The target is a ChrR-like cupin domain-containing protein from Actinomycetes: MGPSAISTGRDDLGKVMVRTAADLAVEPWEDLRGIEGATHKVLWQSGATVLGLIRVEAGRSKPAHTHHGAHHHMLITRGSCVMLGQRVDEGSYVYVPPGVEHAVDDVGPDGVEFFYTYRPVEVGPAADDGQVVAHPV

The starting design is a 76-residue helical minibinder: VRRERYAEAYDEFESALKAARKNPDATEDDEQDLRTAVYMAKEVKAGKAGPEALERFERIGVLDAFMALLERLRRQ

Backbone model:
Amino acid sequence: MGPSAISTGRDDLGKVMVRTAADLAVEPWEDLRGIEGATHKVLWQSGATVLGLIRVEAGRSKPAHTHHGAHHHMLITRGSCVMLGQRVDEGSYVYVPPGVEHAVDDVGPDGVEFFYTYRPVEVGPAADDGQVVAHPV
Amino acid sequence: VRRERYAEAYDEFESALKAARKNPDATEDDEQDLRTAVYMAKEVKAGKAGPEALERFERIGVLDAFMALLERLRRQ
């Protein structure tokens, strides 16, 4: 089966995770490859599903991109930017369905940071594999 | 869309994913989309996509989009 065969070796499915704000504060931001001024932290990954944080510096942008195979959900946790023609700031929620172009534009003076999900389109109703409820406590 | 097309594309998507990690023109978004392509092709090849899912994939054009991504990255 193979969720782990697709991922870069990381499979967080089924594992409890708590990362406090202090824990996250000392974790390094990694460059978002190919997008200058943007960094990220992957919080959770299994297969092609990724949940994480993205930060974009003031004066920078994340160029437009379209995810044809995934839903993209975002919650702004700090700062502000323009997404899909609207300024969004802390507490704002943004959903981008598959096939819709989006960018992080006009980043505010404090930058912008947001939690995001990359959620692949459903492959479809799973065939019944005999799994009813796999777990216990 | 028939399962055979996904089976044929699986190896191409895997190869492109490996190459994208070394390609200076590929972004993190491109790599993530290739991981999604590999995942979907693998699941369809394994028979885990029902007819409604395959029809939806055809309607939104995911295979064509992934093939276009392959072609763009090869030209870079």
């Amino acid at each position: 089966m193979g969720p782990s065969a697709i991922s870069t070796g990381r499979d967080d499915l089924g594992k409890v995770m708590v990362r406090t704000a202090a824990d996250l504060a000392v974790e390094p931001w990694e460059d978002l490859r190919g997008i200058e001024g943007a960094t990220h932290k992957v919080l959770w990954q299994s297969g092609a599903t990724v949940l994480g944080l993205i930060r974009v510096e003031a004066g920078r942008s994340k160029p437009a991109h379209t995810h044809h195979g995934a839903h993209h959900h975002m919650l702004i946790t700090r700062g502000s930017c323009v997404m899909l023609g609207q300024r969004v700031d802390e507490g704002s929620y943004v959903y981008v369905p598959p096939g819709v172009e989006h960018a992080v534009d006009d980043v505010g003076p404090d930058g912008v940071e947001f939690f995001y999900t990359y959620r692949p389109v459903e492959v479809g109703p799973a065939a019944d594999d005999g799994q009813v409820v796999a777990h216990p406590v | 869309v028939r399962r055979e097309r996904y089976a044929e594309a699986y190896d191409e998507f895997e190869s492109a994913l490996k190459a994208a990690r070394k390609n200076p023109d590929a972004t993190e978004d491109d790599e993530q989309d290739l991981r999604t392509a590999v995942y979907m092709a693998k699941e369809v090849k394994a028979g885990k996509a029902g007819p409604e899912a395959l029809e939806r994939f055809e309607r939104i054009g995911v295979l064509d989009a992934f093939m276009a991504l392959l072609e763009r990255l090869r030209r870079q």

The site runs from the target's R33 loop, past its histidine-rich H65–G69 loop and strand residue Y118, to its V121–V123 stretch. Binder helix 2 makes most of the starting contacts. All structures, gains, losses and ties here are computed, not measured. Each candidate is compared with the baseline, the best design so far.

## Candidate 1: T36I

The predicted binding call for T36I is no change. In helix 2, isoleucine still touches target G69 but gives up threonine's hydrogen bond to target Y118, suggesting that bond is dispensable here. The baseline stays.

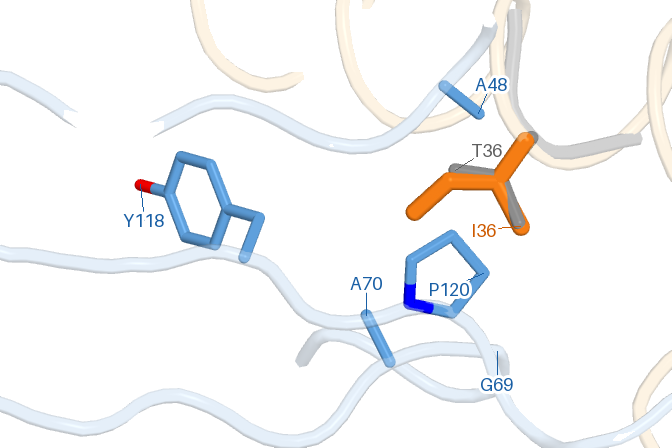
T36I near target G69 and Y118, with the old side chain gray, the new one orange and target residues blue. These views use one predicted model apiece and draw its polar contacts as dashes; the text goes by what most predictions agree on, which may be fewer bonds.

## Candidate 2: Q32L

The binder is changed by Q32L, and predicted binding improves. This helix 2 position trades a hydrogen bond to the target's A48 backbone for contact with its I6 and V50, stays against its Y118 and adds a backbone hydrogen bond there. Leucine probably suits this nonpolar patch better than glutamine. Q32L enters the baseline.

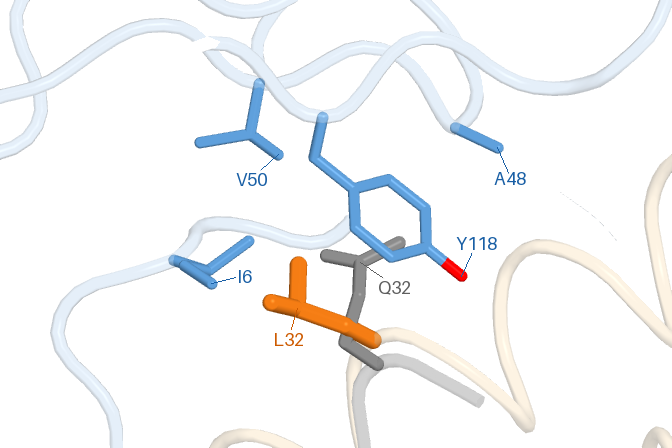
Q32L among target I6, A48, V50 and Y118.

## Candidate 3: R21N and A49R

With R21N and A49R, modelled binding appears greatly diminished. Both positions, in helix 1 and a loop respectively, only graze the target before and after. Elsewhere, binder E28, T36 and E43 lose contact with target I6, G69 and V123, but the size of the drop is unexplained. Neither edit is kept.

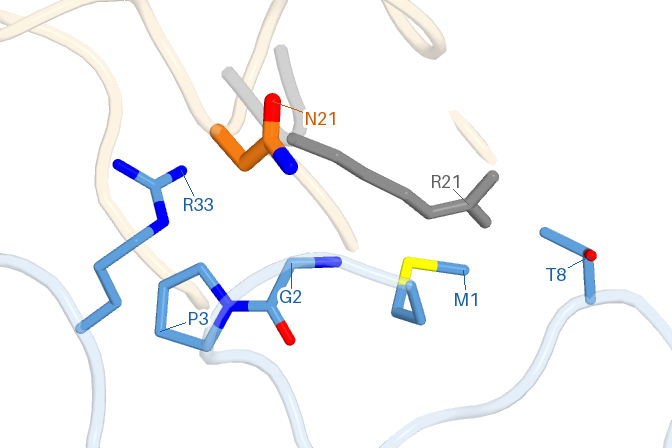
R21N near target M1, P3, T8 and R33.

## Candidate 4: R35A

Binding after R35A is predicted to be weaker. From helix 2, arginine hydrogen-bonds to the backbone of target S7 and G47 and touches target I6 and A48. Alanine keeps only the I6 contact, likely because it lacks the reach and the donor groups. Binder R35 stays.

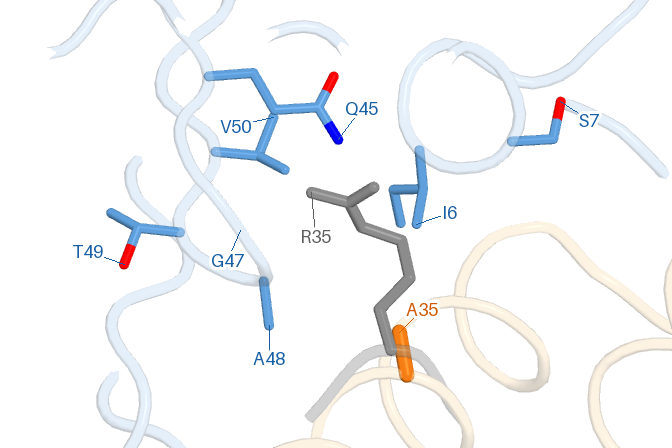
R35A beside target I6, S7, G47 and A48.

## Candidate 5: D33V and G50I

D33V with G50I is flagged for a large predicted affinity loss. Valine cannot make the helix 2 aspartate's hydrogen bonds to target H65, H67 and Y118, while binder loop residue G50 has little contact to lose. The new complex cannot be modelled reliably, so the cause is uncertain. Both edits are dropped.

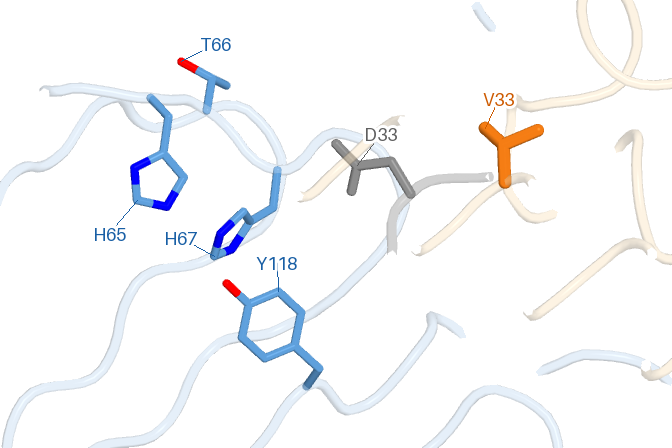
D33V with target H65, H67 and Y118.

## Candidate 6: D29A and L32I

The computed call for D29A with L32I is a loss of binding. In helix 2, alanine forfeits the salt bridge to target K62 and contact with target H67. Isoleucine, branched nearer the backbone than leucine, keeps target Y118 but misses target I6 and V50. Either edit could be responsible, and neither is kept.

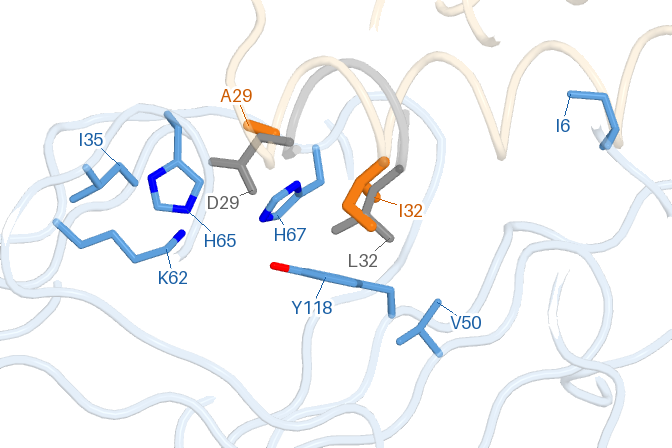
L32I and D29A with target I6, V50, K62, H67 and Y118.

## Candidate 7: A26I and E43K

The binder takes A26I and E43K, with no net effect on predicted binding. Binder loop residue I26 bonds to target R33 through its backbone, which needs no particular side chain. In helix 2, lysine rests against target V123 as glutamate does, so charge seems unimportant there. The baseline stands.

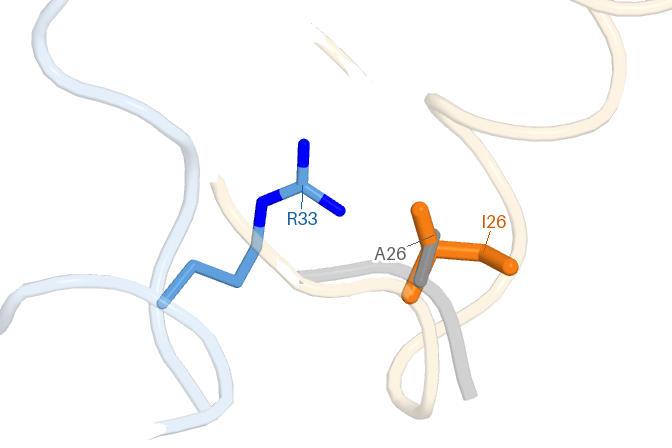
A26I beside target R33.

## Candidate 8: T36N and M40I

In the presence of T36N and M40I, both in helix 2, modelled binding appears enhanced. Asparagine keeps the hydrogen bond to target Y118, adds one to the target's G69 backbone, and touches its A48 and P120. Isoleucine largely loses methionine's contact with target V121. The contacts point to asparagine, though the edits are not separated. Both join the baseline.

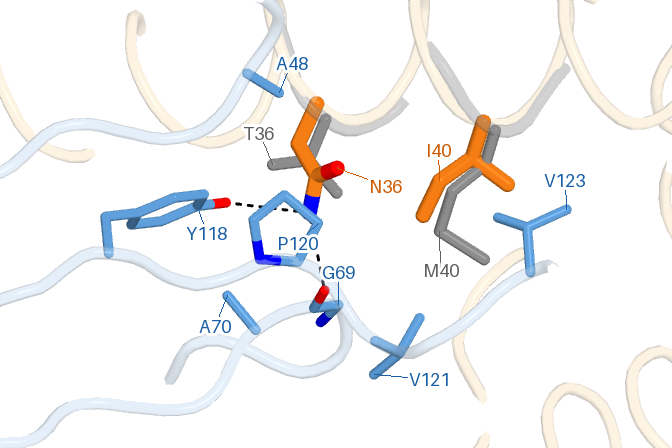
T36N and M40I with target A48, G69, Y118, P120 and V121.

## Candidate 9: R21Y and R35Y

Binding after R21Y and R35Y is expected to be weaker. Binder position 21 shifts from target T8 to target P3. Tyrosine at binder position 35 lies against target G47 and A48 without arginine's hydrogen bonds to the target backbone, a plausible cost shared with R35A. Both arginines stay.

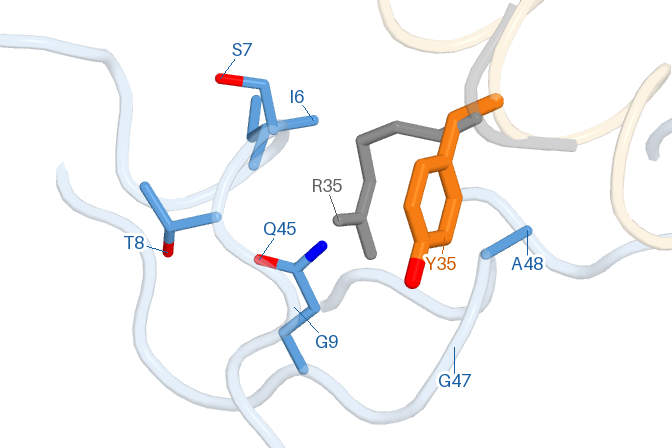
R35Y near target I6, S7, G47 and A48.

## Candidate 10: D33F and V62L

The flag on D33F with V62L is a large computed drop in affinity. Phenylalanine replaces the hydrogen bonds to target H65, H67 and Y118 with a contact to target H68. In helix 4, position 62 moves from target G69 to that same histidine. The lost polar bonds seem the likelier cause. The pair is discarded.

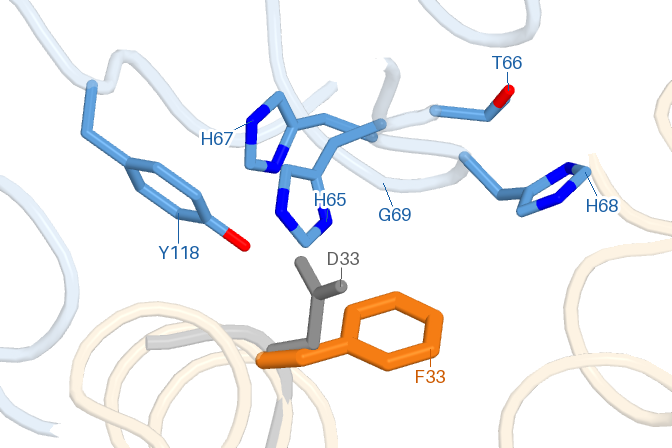
D33F among target H65, H67, H68 and Y118.

## Candidate 11: Y39F

The modelled binding call for Y39F is no change. Without its hydroxyl, this helix 2 ring still meets target A48 but leaves target P120 and V123, so those contacts appear to add little. The baseline keeps tyrosine.

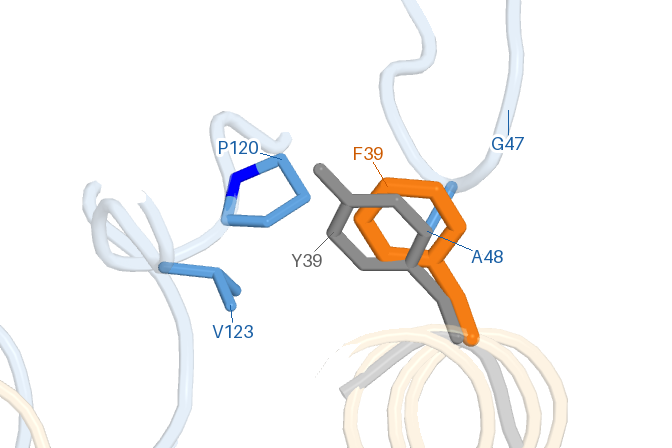
Y39F with target A48, P120 and V123.

## Candidate 12: A26K and V62E

The binder is changed by A26K and V62E, and a severe impairment of predicted binding follows. Lysine puts positive charge beside target R33, which loses its bonds to binder E31 and A20. Glutamate brings a charge against target H68 and G69 in place of nonpolar valine. Repulsion and the cost of shedding water may both contribute. Neither edit is kept.

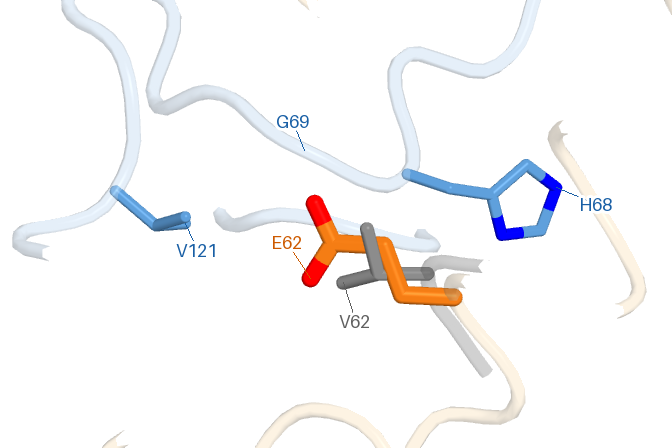
V62E near target H68, G69 and V121.

## Candidate 13: D33P and F66L

With D33P and F66L, computed binding appears sharply diminished. Proline removes aspartate's hydrogen-bonding group and may distort helix 2, whereas binder F66, in helix 4, only brushes target G69. No trustworthy placement of the binder emerges to check this reading. The baseline holds.

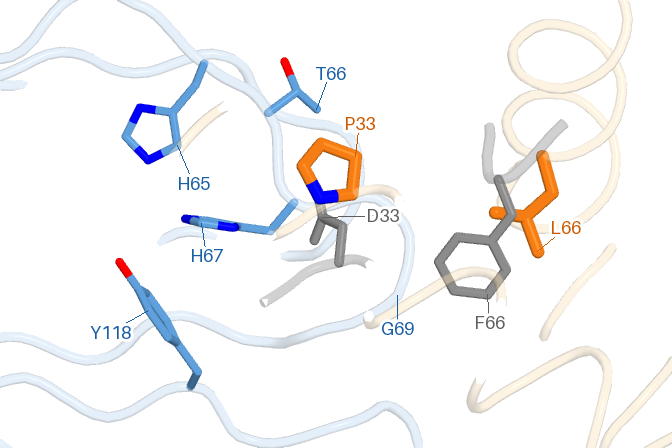
D33P and F66L with target H65, H67, G69 and Y118.

## Candidate 14: E52K

Predicted binding after E52K is about the same. This helix 3 edit removes a negative charge near target D129 and adds a hydrogen bond to the target's D128 backbone. Such peripheral contacts may be too exposed to matter. The edit is not adopted.

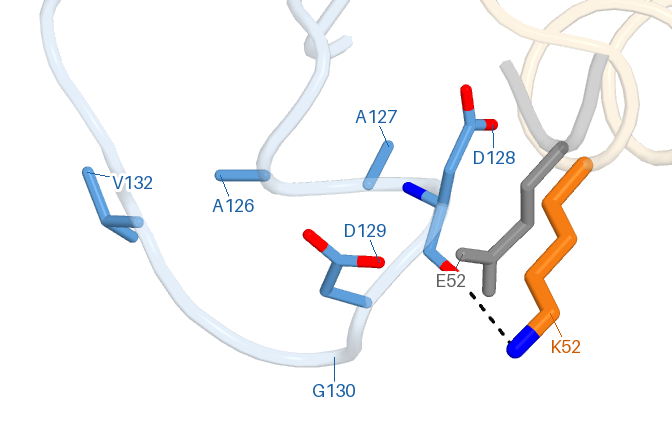
E52K near target A126, D128 and D129.

## Candidate 15: R56Y

R56Y is flagged as roughly neutral for predicted affinity. In helix 3, a hydrogen bond to the target's E122 backbone gives way to contact with its V121, perhaps an even trade. The baseline keeps arginine.

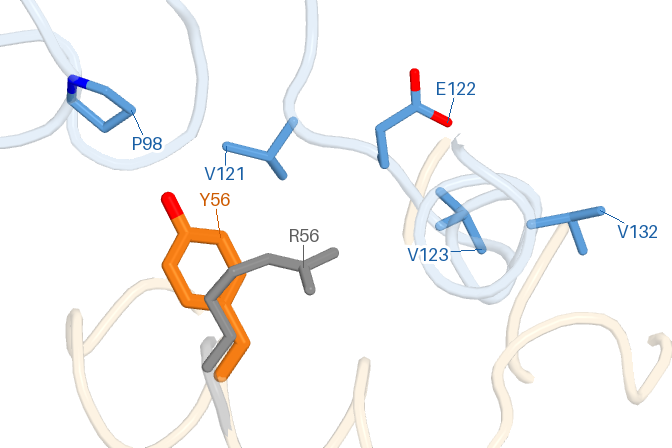
R56Y beside target V121, E122 and V123.

## Candidate 16: I40M and G50R

The computed binding call for I40M with G50R is no change. Methionine touches target V123, and arginine hydrogen-bonds along the backbone of target E122 to G124. Binder R21 and E28 meanwhile lose contacts with target T8, S4 and I6, which may cancel the benefit. Neither edit goes forward.

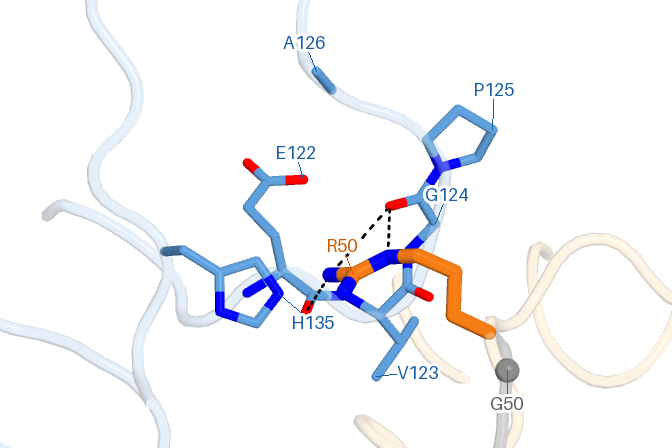
G50R along target E122, V123, G124 and P125.

## Candidate 17: G50S and V62L

The binder takes G50S and V62L, and predicted binding is enhanced. Serine makes a backbone-to-backbone hydrogen bond with target V123 and touches target P125, while leucine meets target H68 rather than target G69. Neither can be credited alone, though leucine's presence here suggests that D33F drives the loss in candidate 10. Both enter the baseline.

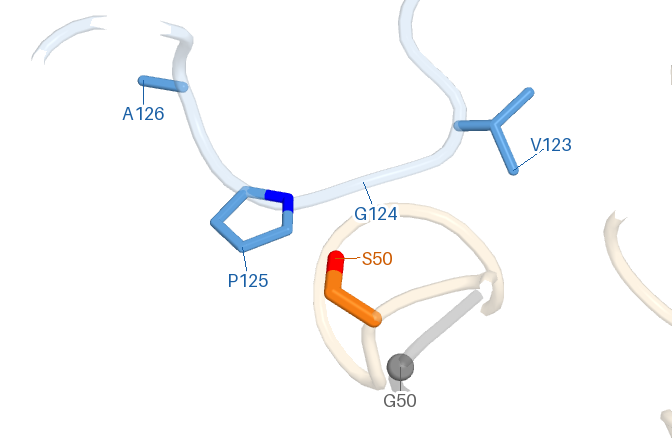
G50S beside target V123, G124 and P125.

## Candidate 18: D33N

In the presence of D33N, modelled binding appears diminished. Asparagine still bonds to target Y118 but leaves target H67 for the backbone of target T66 and H68, and binder N36 loses its own bond to that tyrosine. Since the side chains are similar in size, the site probably prefers aspartate's charge or acceptor oxygens. Aspartate stays.

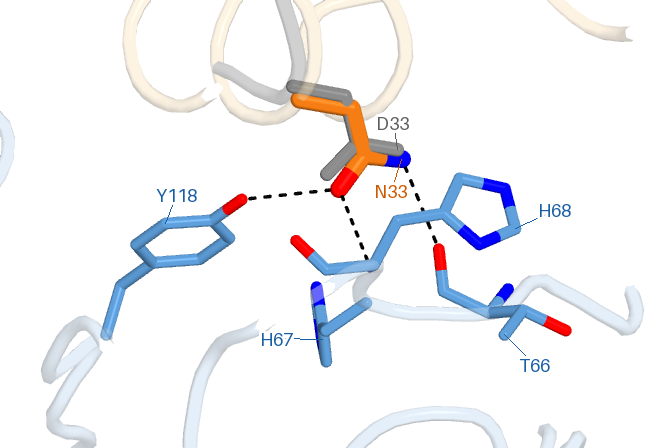
D33N among target T66, H67, H68 and Y118.

## The resulting design

The best design carries Q32L, T36N, M40I, G50S and V62L, and is predicted to bind far better than the start: VRRERYAEAYDEFESALKAARKNPDATEDDELDLRNAVYIAKEVKAGKASPEALERFERIGLLDAFMALLERLRRQ

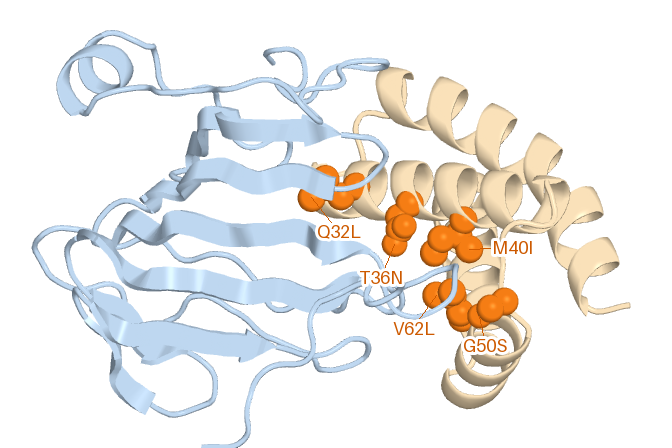
The final complex, with the target pale blue, the binder pale orange and side chains that differ from the start as orange spheres.

## What the target wants

The predictions favor an interface carried by binder helix 2. Single edits support leucine at 32 against target I6, V50 and Y118, aspartate at 33 for target H67 and Y118, and arginine at 35 to reach the target's G47 backbone. Binder E28 and E31, never edited, engage target R33.

Paired edits give less direct support to aspartate at 29 for target K62, asparagine at 36 for target G69 and Y118, serine at 50 beside target V123, and leucine at 62 against target H68. Binder positions 39, 43, 52 and 56 tolerate the substitutions tried.

The predictions argue against replacing binder D33, even with asparagine, or giving up the hydrogen bonds of binder R35. More tentatively, they disfavor isoleucine at binder position 32, a charge at binder position 62, and positive charge beside target R33.